Design review of a minibinder against a NimA-like flavoprotein

The target was the nitroimidazole reductase NimA-like FMN-containing flavoprotein of Actinomycetes, from the pyridoxamine 5'-phosphate oxidase superfamily.

Target sequence: MTQEILDQRAAAVIEANKYLTLGTVDAAGLPWVTPVYFTPDGHDAFYWASSPDAAHSRNLTARPDVSIAIFDSSVPIGGGSAVYFRAYATEVPADELERCASVFAARFPELRSYTAAELSGASELRLYQAKPTEHWLMVRGSDPDYGTGTDSRHPVWPRG

Starting minibinder sequence: SNLDLSGLSKEELEELLATLDAMFEAAKAVLKVINEEIEALEEELEEDPDNEEIKEAIEELEAQRAAVHAYMKSVVMSEQDVIKELRQ

Predicted structure:
């Protein structure tokens, strides 16, 4: 019951934000971060489109373990919320590409939709997915139900 | 990463990818249970911070968690190999 509220708060943060910040590890073992437009597919995957030649695309292809943060940086200081993930990322496989591209296109109808053909082959873009394995909600120390006086992370399973 | 995929048809590669995805999801479920157990023990430890038995139980679960992550990474590396082969 209490866990359901935290899960719902995490889902709300995911749905309210258009960007995720993707953390990858480069060939030297150093951290790399990249904001990307994303679409959730339930709470089991996140999609974004990028060049396969981009640093973050090369990084995740060599090492698929990634991290993700989603938050609204425009809110007043002290009013923020965030969700954090540990995930594994791959290119979306060819046999799933039409379905996943349709899901990706549906979230932002004001943007030009990419067809599966535009996300494959000789194209400059590919569709990528992250499959989260762990999720956390940031809870402010002042939160009336869960706050302990300092900001903290709580495991969650967001619901859509 | 060292999978020999050269003899597989498109349909066999798609079936393998589905199997790897099922293995990933099963491991994710195990990971969830481990994390729930750690959280419960951490709550107990807050009320009894010098309890070495709780600390040792958490350490054992953390080792199990690391093993599950290593397995999941191996599964995803295999998925990347299959995805590359299917890209033809």
């Amino acid at each position: 019951m209490t866990q359901e509220i935290l899960d719902q708060r995490a889902a709300a943060v995911i749905e309210a934000n258009k960007y995720l910040t993707l953390g990858t590890v480069d060939a030297a073992g150093l951290p790399w971060v990249t904001p990307v437009y994303f679409t959730p597919d339930g709470h089991d995957a996140f999609y974004w489109a990028s060049s396969p030649d981009a640093a973050h695309s090369r990084n995740l292809t060599a090492r698929p373990d990634v991290s993700i943060a989603i938050f609204d940086s425009s809110v007043p200081i002290g009013g923020g919320s965030a969700v954090y993930f540990r995930a594994y990322a791959t290119e979306v496989p060819a046999d799933e590409l039409e379905r996943c591209a349709s899901v990706f296109a549906a979230r932002f109808p004001e943007l030009r939709s990419y067809t599966a053909a535009e996300l494959s082959g000789a194209s400059e873009l590919r569709l990528y997915q992250a499959k989260p394995t762990e999720h956390w909600l940031m809870v402010r120390g002042s939160d009336p139900d869960y706050g302990t006086g300092t900001d903290s992370r709580h495991p969650v399973w967001p619901r859509g | 990463s060292n999978l020999d995929l050269s003899g597989l048809s498109k349909e066999e590669l798609e079936e393998l990818l589905a199997t790897l995805d099922a293995m990933f999801e099963a491991a994710k479920a195990v990971l969830k249970v481990i994390n729930e157990e750690i959280e419960a023990l951490e709550e107990e430890l807050e009320e009894d911070p010098d309890n070495e038995e709780i600390k040792e139980a958490i350490e054992e679960l953390e080792a199990q968690r690391a093993a599950v992550h290593a397995y999941m990474k191996s599964v995803v590396m295999s998925e990347q190999d299959v995805i590359k082969e299917l890209r033809q």

All structures here were computed models, and the binding outcomes were predictions drawn from them rather than measurements.

The first candidate carried the binder mutation His69Gln, and the prediction was a large loss in affinity against the starting design. On the binder's second helix, His69 had hydrogen-bonded to target Tyr88 and Glu134 through its side chain, and to Tyr88 through its backbone. The glutamine variant could not be placed reliably on the target, so it is only an inference that a flexible amide stood in poorly for the ring. The starting design remained the template, meaning the best design so far and the basis for the next mutation.

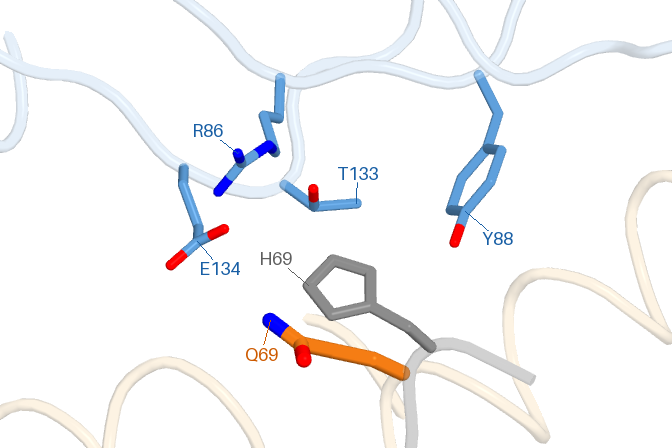
His69Gln is shown with the old side chain in gray, the new one in orange, and target Arg86, Tyr88, Thr133 and Glu134 in blue. Throughout, dashed lines are the polar contacts of just the one model drawn; the text follows the consensus of the predictions, so the two can differ.

Glu39Gly, in the binder's first helix, improved predicted binding relative to the template. The glutamate had rested against target Pro155, whereas glycine made no lasting contact, and the salt bridge from binder Lys28 to target Asp44 also disappeared. These contacts did not explain the gain. Gly39 was carried forward.

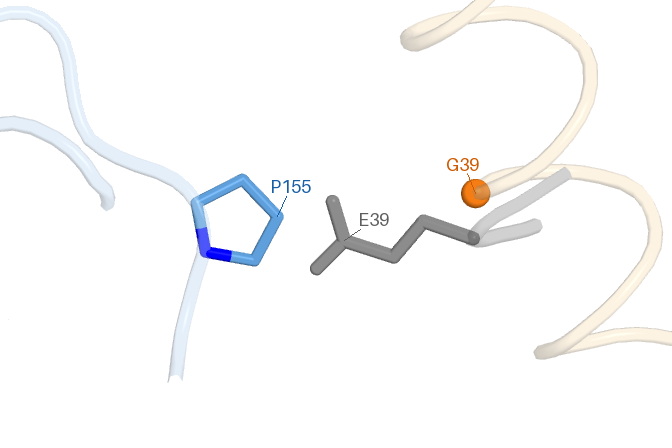
Glu39Gly is shown beside target Pro155.

The Gly39Asp candidate was compared with the new template, and its modeled binding was judged worse. Where glycine had made no stable contact, aspartate only grazed target Pro155. Both acidic residues had now fared worse than glycine, which suggested that a carboxylate here carried a cost with little in return. Gly39 stayed.

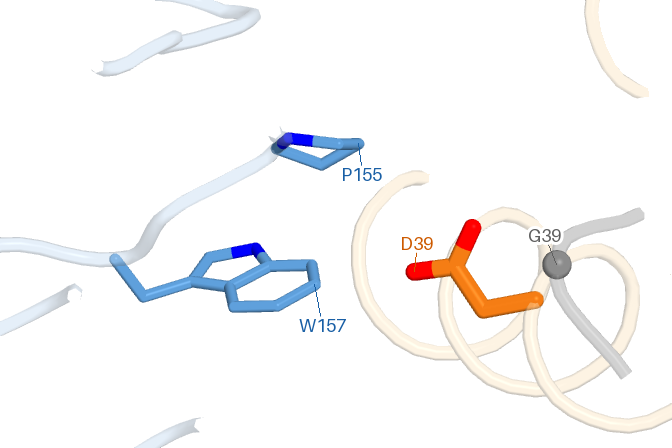
Gly39Asp is shown with target Pro155 and Trp157.

For Val76Leu, in the second helix, the computed result was a large regression from the template. Valine had sat against target Pro64 and Tyr88, and the leucine variant yielded no trustworthy pose. Since both side chains are hydrophobic, shape was the likelier problem, with the longer leucine perhaps crowding a close fit.

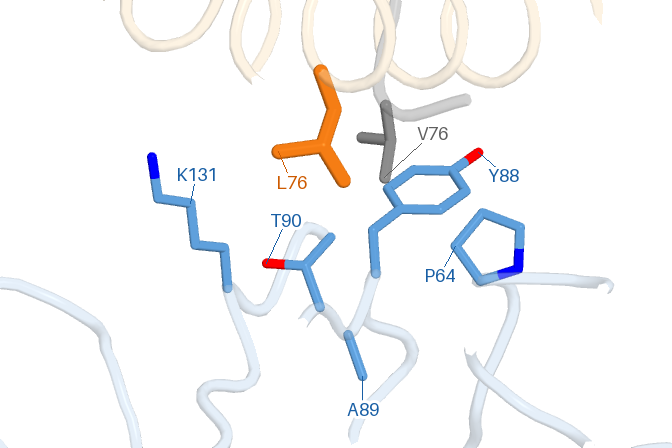
Val76Leu is shown among target Pro64, Tyr88, Ala89, Thr90 and Lys131.

The binder with Lys28Glu was expected to bind far less avidly than the template. From the first helix, Lys28 had donated a hydrogen bond to the backbone of target Pro132. A carboxylate cannot do that and might also have been repelled by target Asp44, although the variant's placement was too uncertain to confirm either idea.

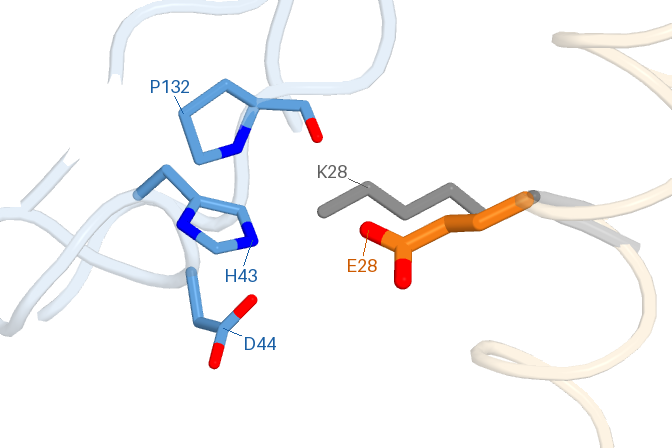
Lys28Glu is shown with the variant laid onto the earlier design's pose, near target His43, Asp44 and Pro132.

Predicted binding after Gln80Leu was far worse than that of the template. This second-helix glutamine had hydrogen-bonded to the backbone of target Leu60 and Thr61 while lying against Thr61 and Thr90. Leucine touched target Pro64 and Thr90 but had no polar group to offer that backbone, which probably accounted for much of the loss. Other contacts shifted too: binder His69 lost a hydrogen bond to target Tyr88, and binder Met72 lost its packing on the same ring. A new hydrogen bond from binder Lys28 to target His135 evidently did not compensate.

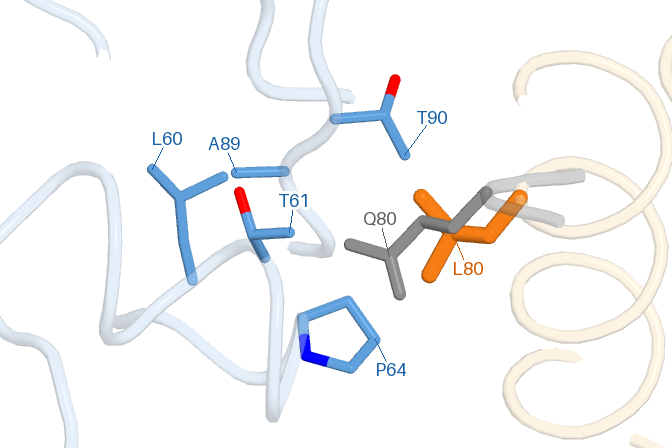
Gln80Leu is shown with target Leu60, Thr61, Pro64 and Thr90.

The prediction for Leu31Asn, in the first helix, was a steep drop in affinity from the template. Leucine had covered target Thr133 and Glu134, while asparagine instead hydrogen-bonded to the Thr133 backbone. Binder Lys28 and Arg65 gained salt bridges to target Asp44 and Glu134, respectively, but binder Phe24 came away from target Tyr88. Nonpolar packing on these strands appeared to be worth more than the added polar contacts.

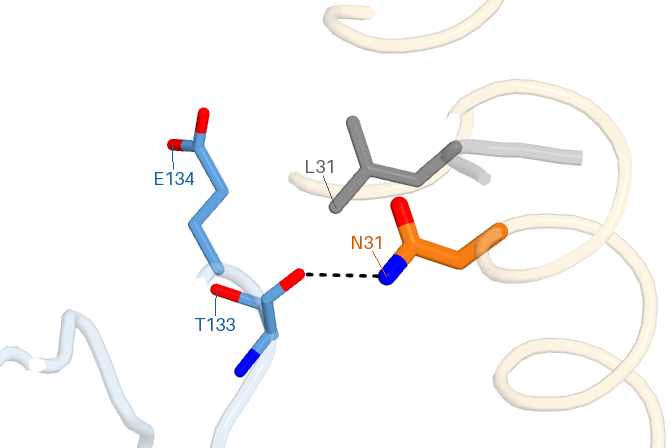
Leu31Asn is shown against target Thr133 and Glu134.

Lys73Met, in the second helix, strengthened modeled binding relative to the template. Lysine had packed against target Pro64 and Tyr88 and formed a salt bridge with Asp65, but its charge lay close to that of target Arg63. Methionine fitted against Pro64, Asp65 and Tyr88 with no charge at all. Keeping the packing while relieving the repulsion plausibly outweighed the lost bridge, and Met73 joined Gly39 in the template.

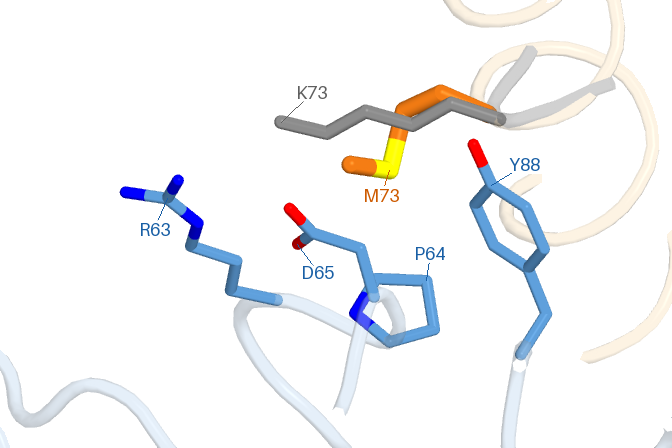
Lys73Met is shown with target Arg63, Pro64, Asp65 and Tyr88.

When Leu31Pro was set against this template, its computed binding was judged far worse. Leucine had reached both Thr133 and Glu134 on the target, while proline reached only Glu134. Proline also lacks the backbone amide hydrogen that a helix relies on, so it may have distorted the first helix as well as reducing the packing.

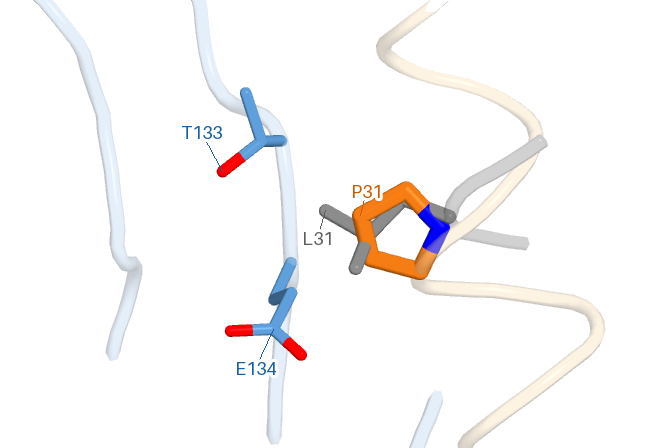
Leu31Pro is shown beside target Thr133 and Glu134.

Lys28Leu came out as a large predicted step back from the template. Lysine, which in this template lay against target Thr133, gave way to a leucine that met target Pro64 in a different binding pose. The rearrangement suggested that a purely hydrophobic side chain could not replace lysine in holding the original orientation.

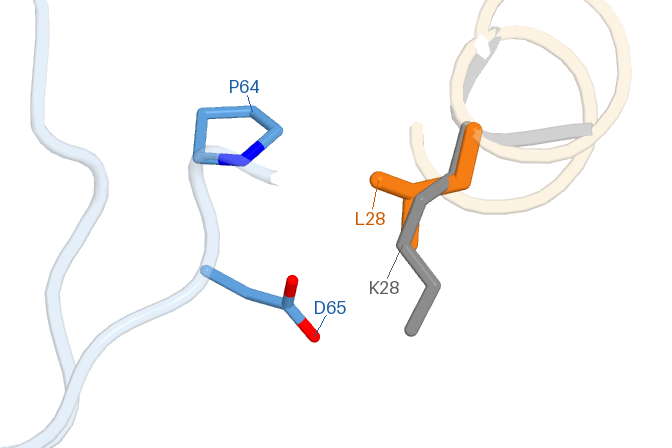
Lys28Leu is shown with the old binder laid onto the new pose, near target Pro64 and Asp65.

With His69Phe, the binder was expected to hold the target less tightly than the template did. Phenylalanine kept the backbone hydrogen bond to target Tyr88 but lost histidine's side-chain bonds to Tyr88 and Glu134. Binder Phe24 and Ile83 also lost contact with target Thr133 and Thr90, respectively. Together with the glutamine result, this implied that the position favored a side chain that was both a ring and polar.

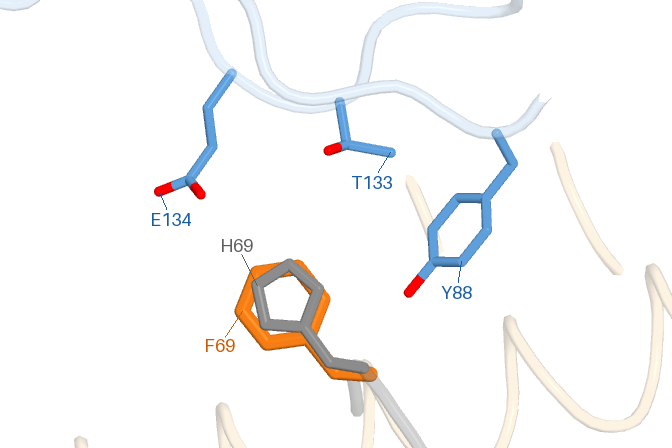
His69Phe is shown with target Tyr88, Thr133 and Glu134.

Modeled binding after Met77Tyr, in the second helix, was on par with that of the template. Both residues leaned on target Pro64, and tyrosine added a hydrogen bond to the backbone of target Ala62. Binder Gln80 meanwhile lost its packing against target Thr90, which may have offset the new bond. The template kept Met77.

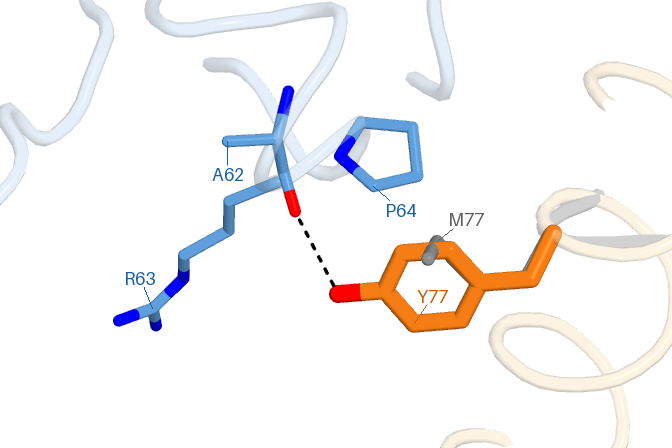
Met77Tyr is shown next to target Ala62, Arg63 and Pro64.

For Met73Tyr, the prediction was no real difference in affinity from the template. Tyrosine covered target Pro64, Asp65 and Tyr88 just as methionine had, consistent with a site that favored uncharged packing but was tolerant about shape. Met73 was retained.

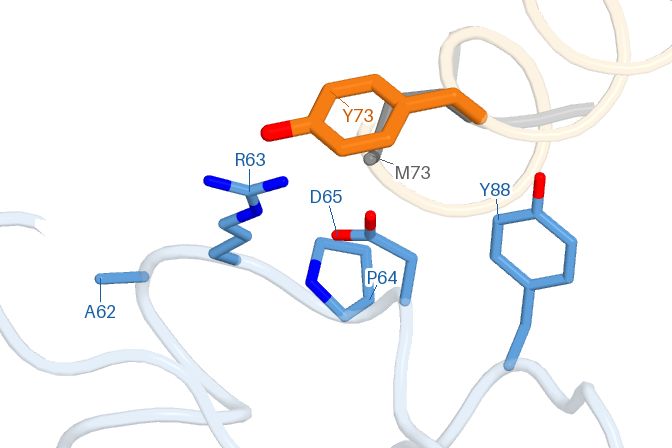
Met73Tyr is shown among target Ala62, Arg63, Pro64, Asp65 and Tyr88.

Lys28Glu, now made on the template containing Met73, sharply reduced predicted binding. The lysine's contact with target Thr133 was gone, and the binder took another pose that left the glutamate near the like charge of target Asp65. An acid at this position had therefore fared badly in both backgrounds.

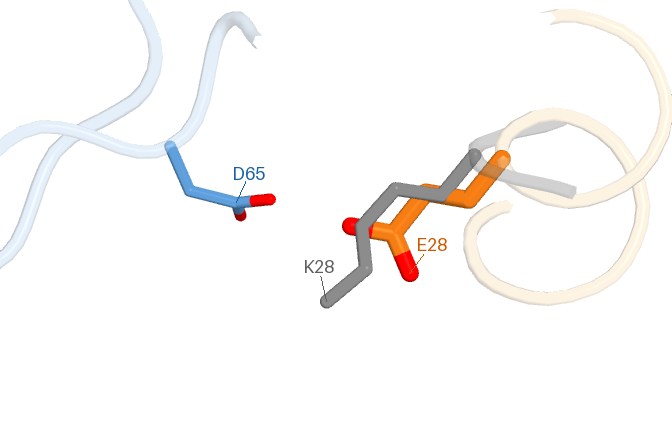
Lys28Glu is shown with the old binder laid onto the new pose, beside target Asp65.

Arg87Asn, at the end of the second helix, was weighed against the template, and its computed binding was judged better. Arginine had made a salt bridge with target Glu91. Asparagine hydrogen-bonded to Glu91 and to the backbone of target Val92 and Ala94, and it nestled against Pro93 and Ala94. The short amide seemed well suited to the backbone accessible where the target's strand passed through a loop into a helix. Asn87 entered the template.

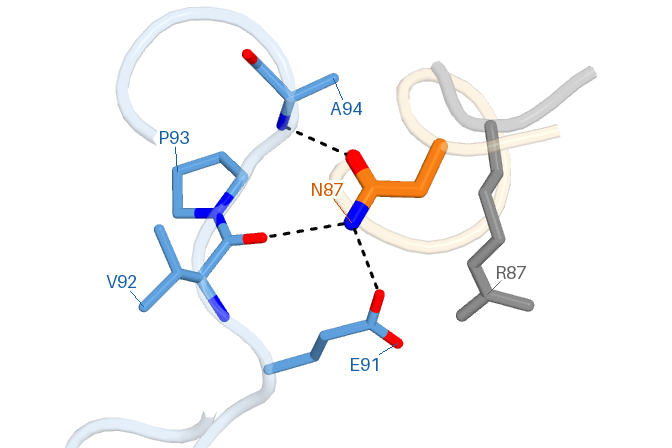
Arg87Asn is shown with target Glu91, Val92, Pro93 and Ala94.

Predicted binding after Glu14Arg, in the first helix, was level with that of the template. Glutamate had touched target Asp95 despite their like charges, and arginine kept the contact while forming a salt bridge. The contacts did not explain why this brought no gain, though water may have screened the charges. Glu14 stayed.

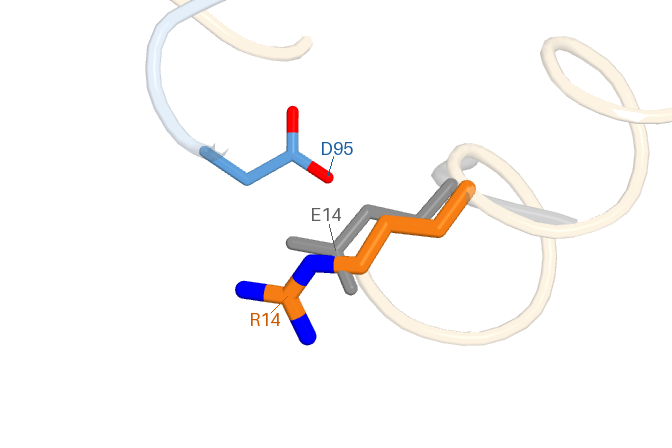
Glu14Arg is shown beside target Asp95.

The best design overall was Glu39Gly/Lys73Met/Arg87Asn, which had a confidently modeled interface and was predicted to bind far better than the starting design.

Final sequence: SNLDLSGLSKEELEELLATLDAMFEAAKAVLKVINEEIGALEEELEEDPDNEEIKEAIEELEAQRAAVHAYMMSVVMSEQDVIKELNQ

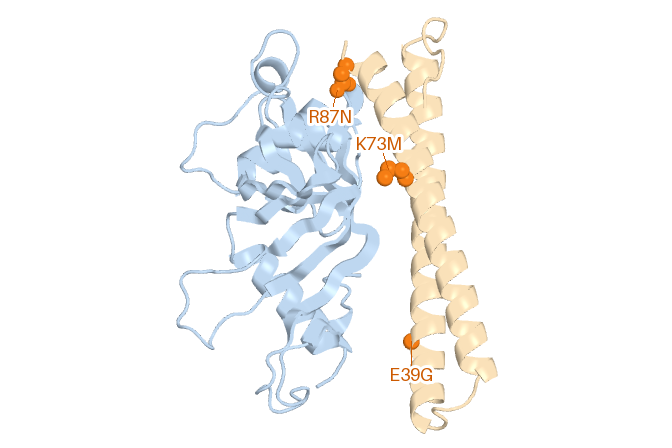
The whole final complex is shown with the target in pale blue, the binder in pale orange and the Glu39Gly/Lys73Met/Arg87Asn positions as orange spheres.

The predictions favored a binder that laid closely fitting, uncharged side chains over target Pro64, Tyr88 and the strand bearing Thr133 and Glu134. On the binder, that meant a compact valine at 76, leucine at 31, and methionine or tyrosine at 73 and 77. Binder Phe24, Met72 and Ile83 added packing, and Asp21 and Glu79 formed salt bridges with target Lys131, but none of these was tested by mutation.

Around that patch, the predictions favored side chains that hydrogen-bonded to the target's backbone: binder Lys28 to target Pro132, binder Gln80 to target Leu60 and Thr61, and binder Asn87 to target Val92 and Ala94. Histidine was preferred at binder position 69, although the final model retained only its backbone bond to target Tyr88, with binder Asn35 bonding to target Glu134.

The binder changes that the predictions disfavored were an acid at 28 or 39, leucine at 28, 76 or 80, asparagine or proline at 31, and glutamine or phenylalanine at 69. Lysine at 73, beside target Arg63, was also best avoided. Salt bridges alone were a poor guide, since adding one at 14 made no real difference, while neutral residues that gave them up at 73 and 87 improved predicted binding.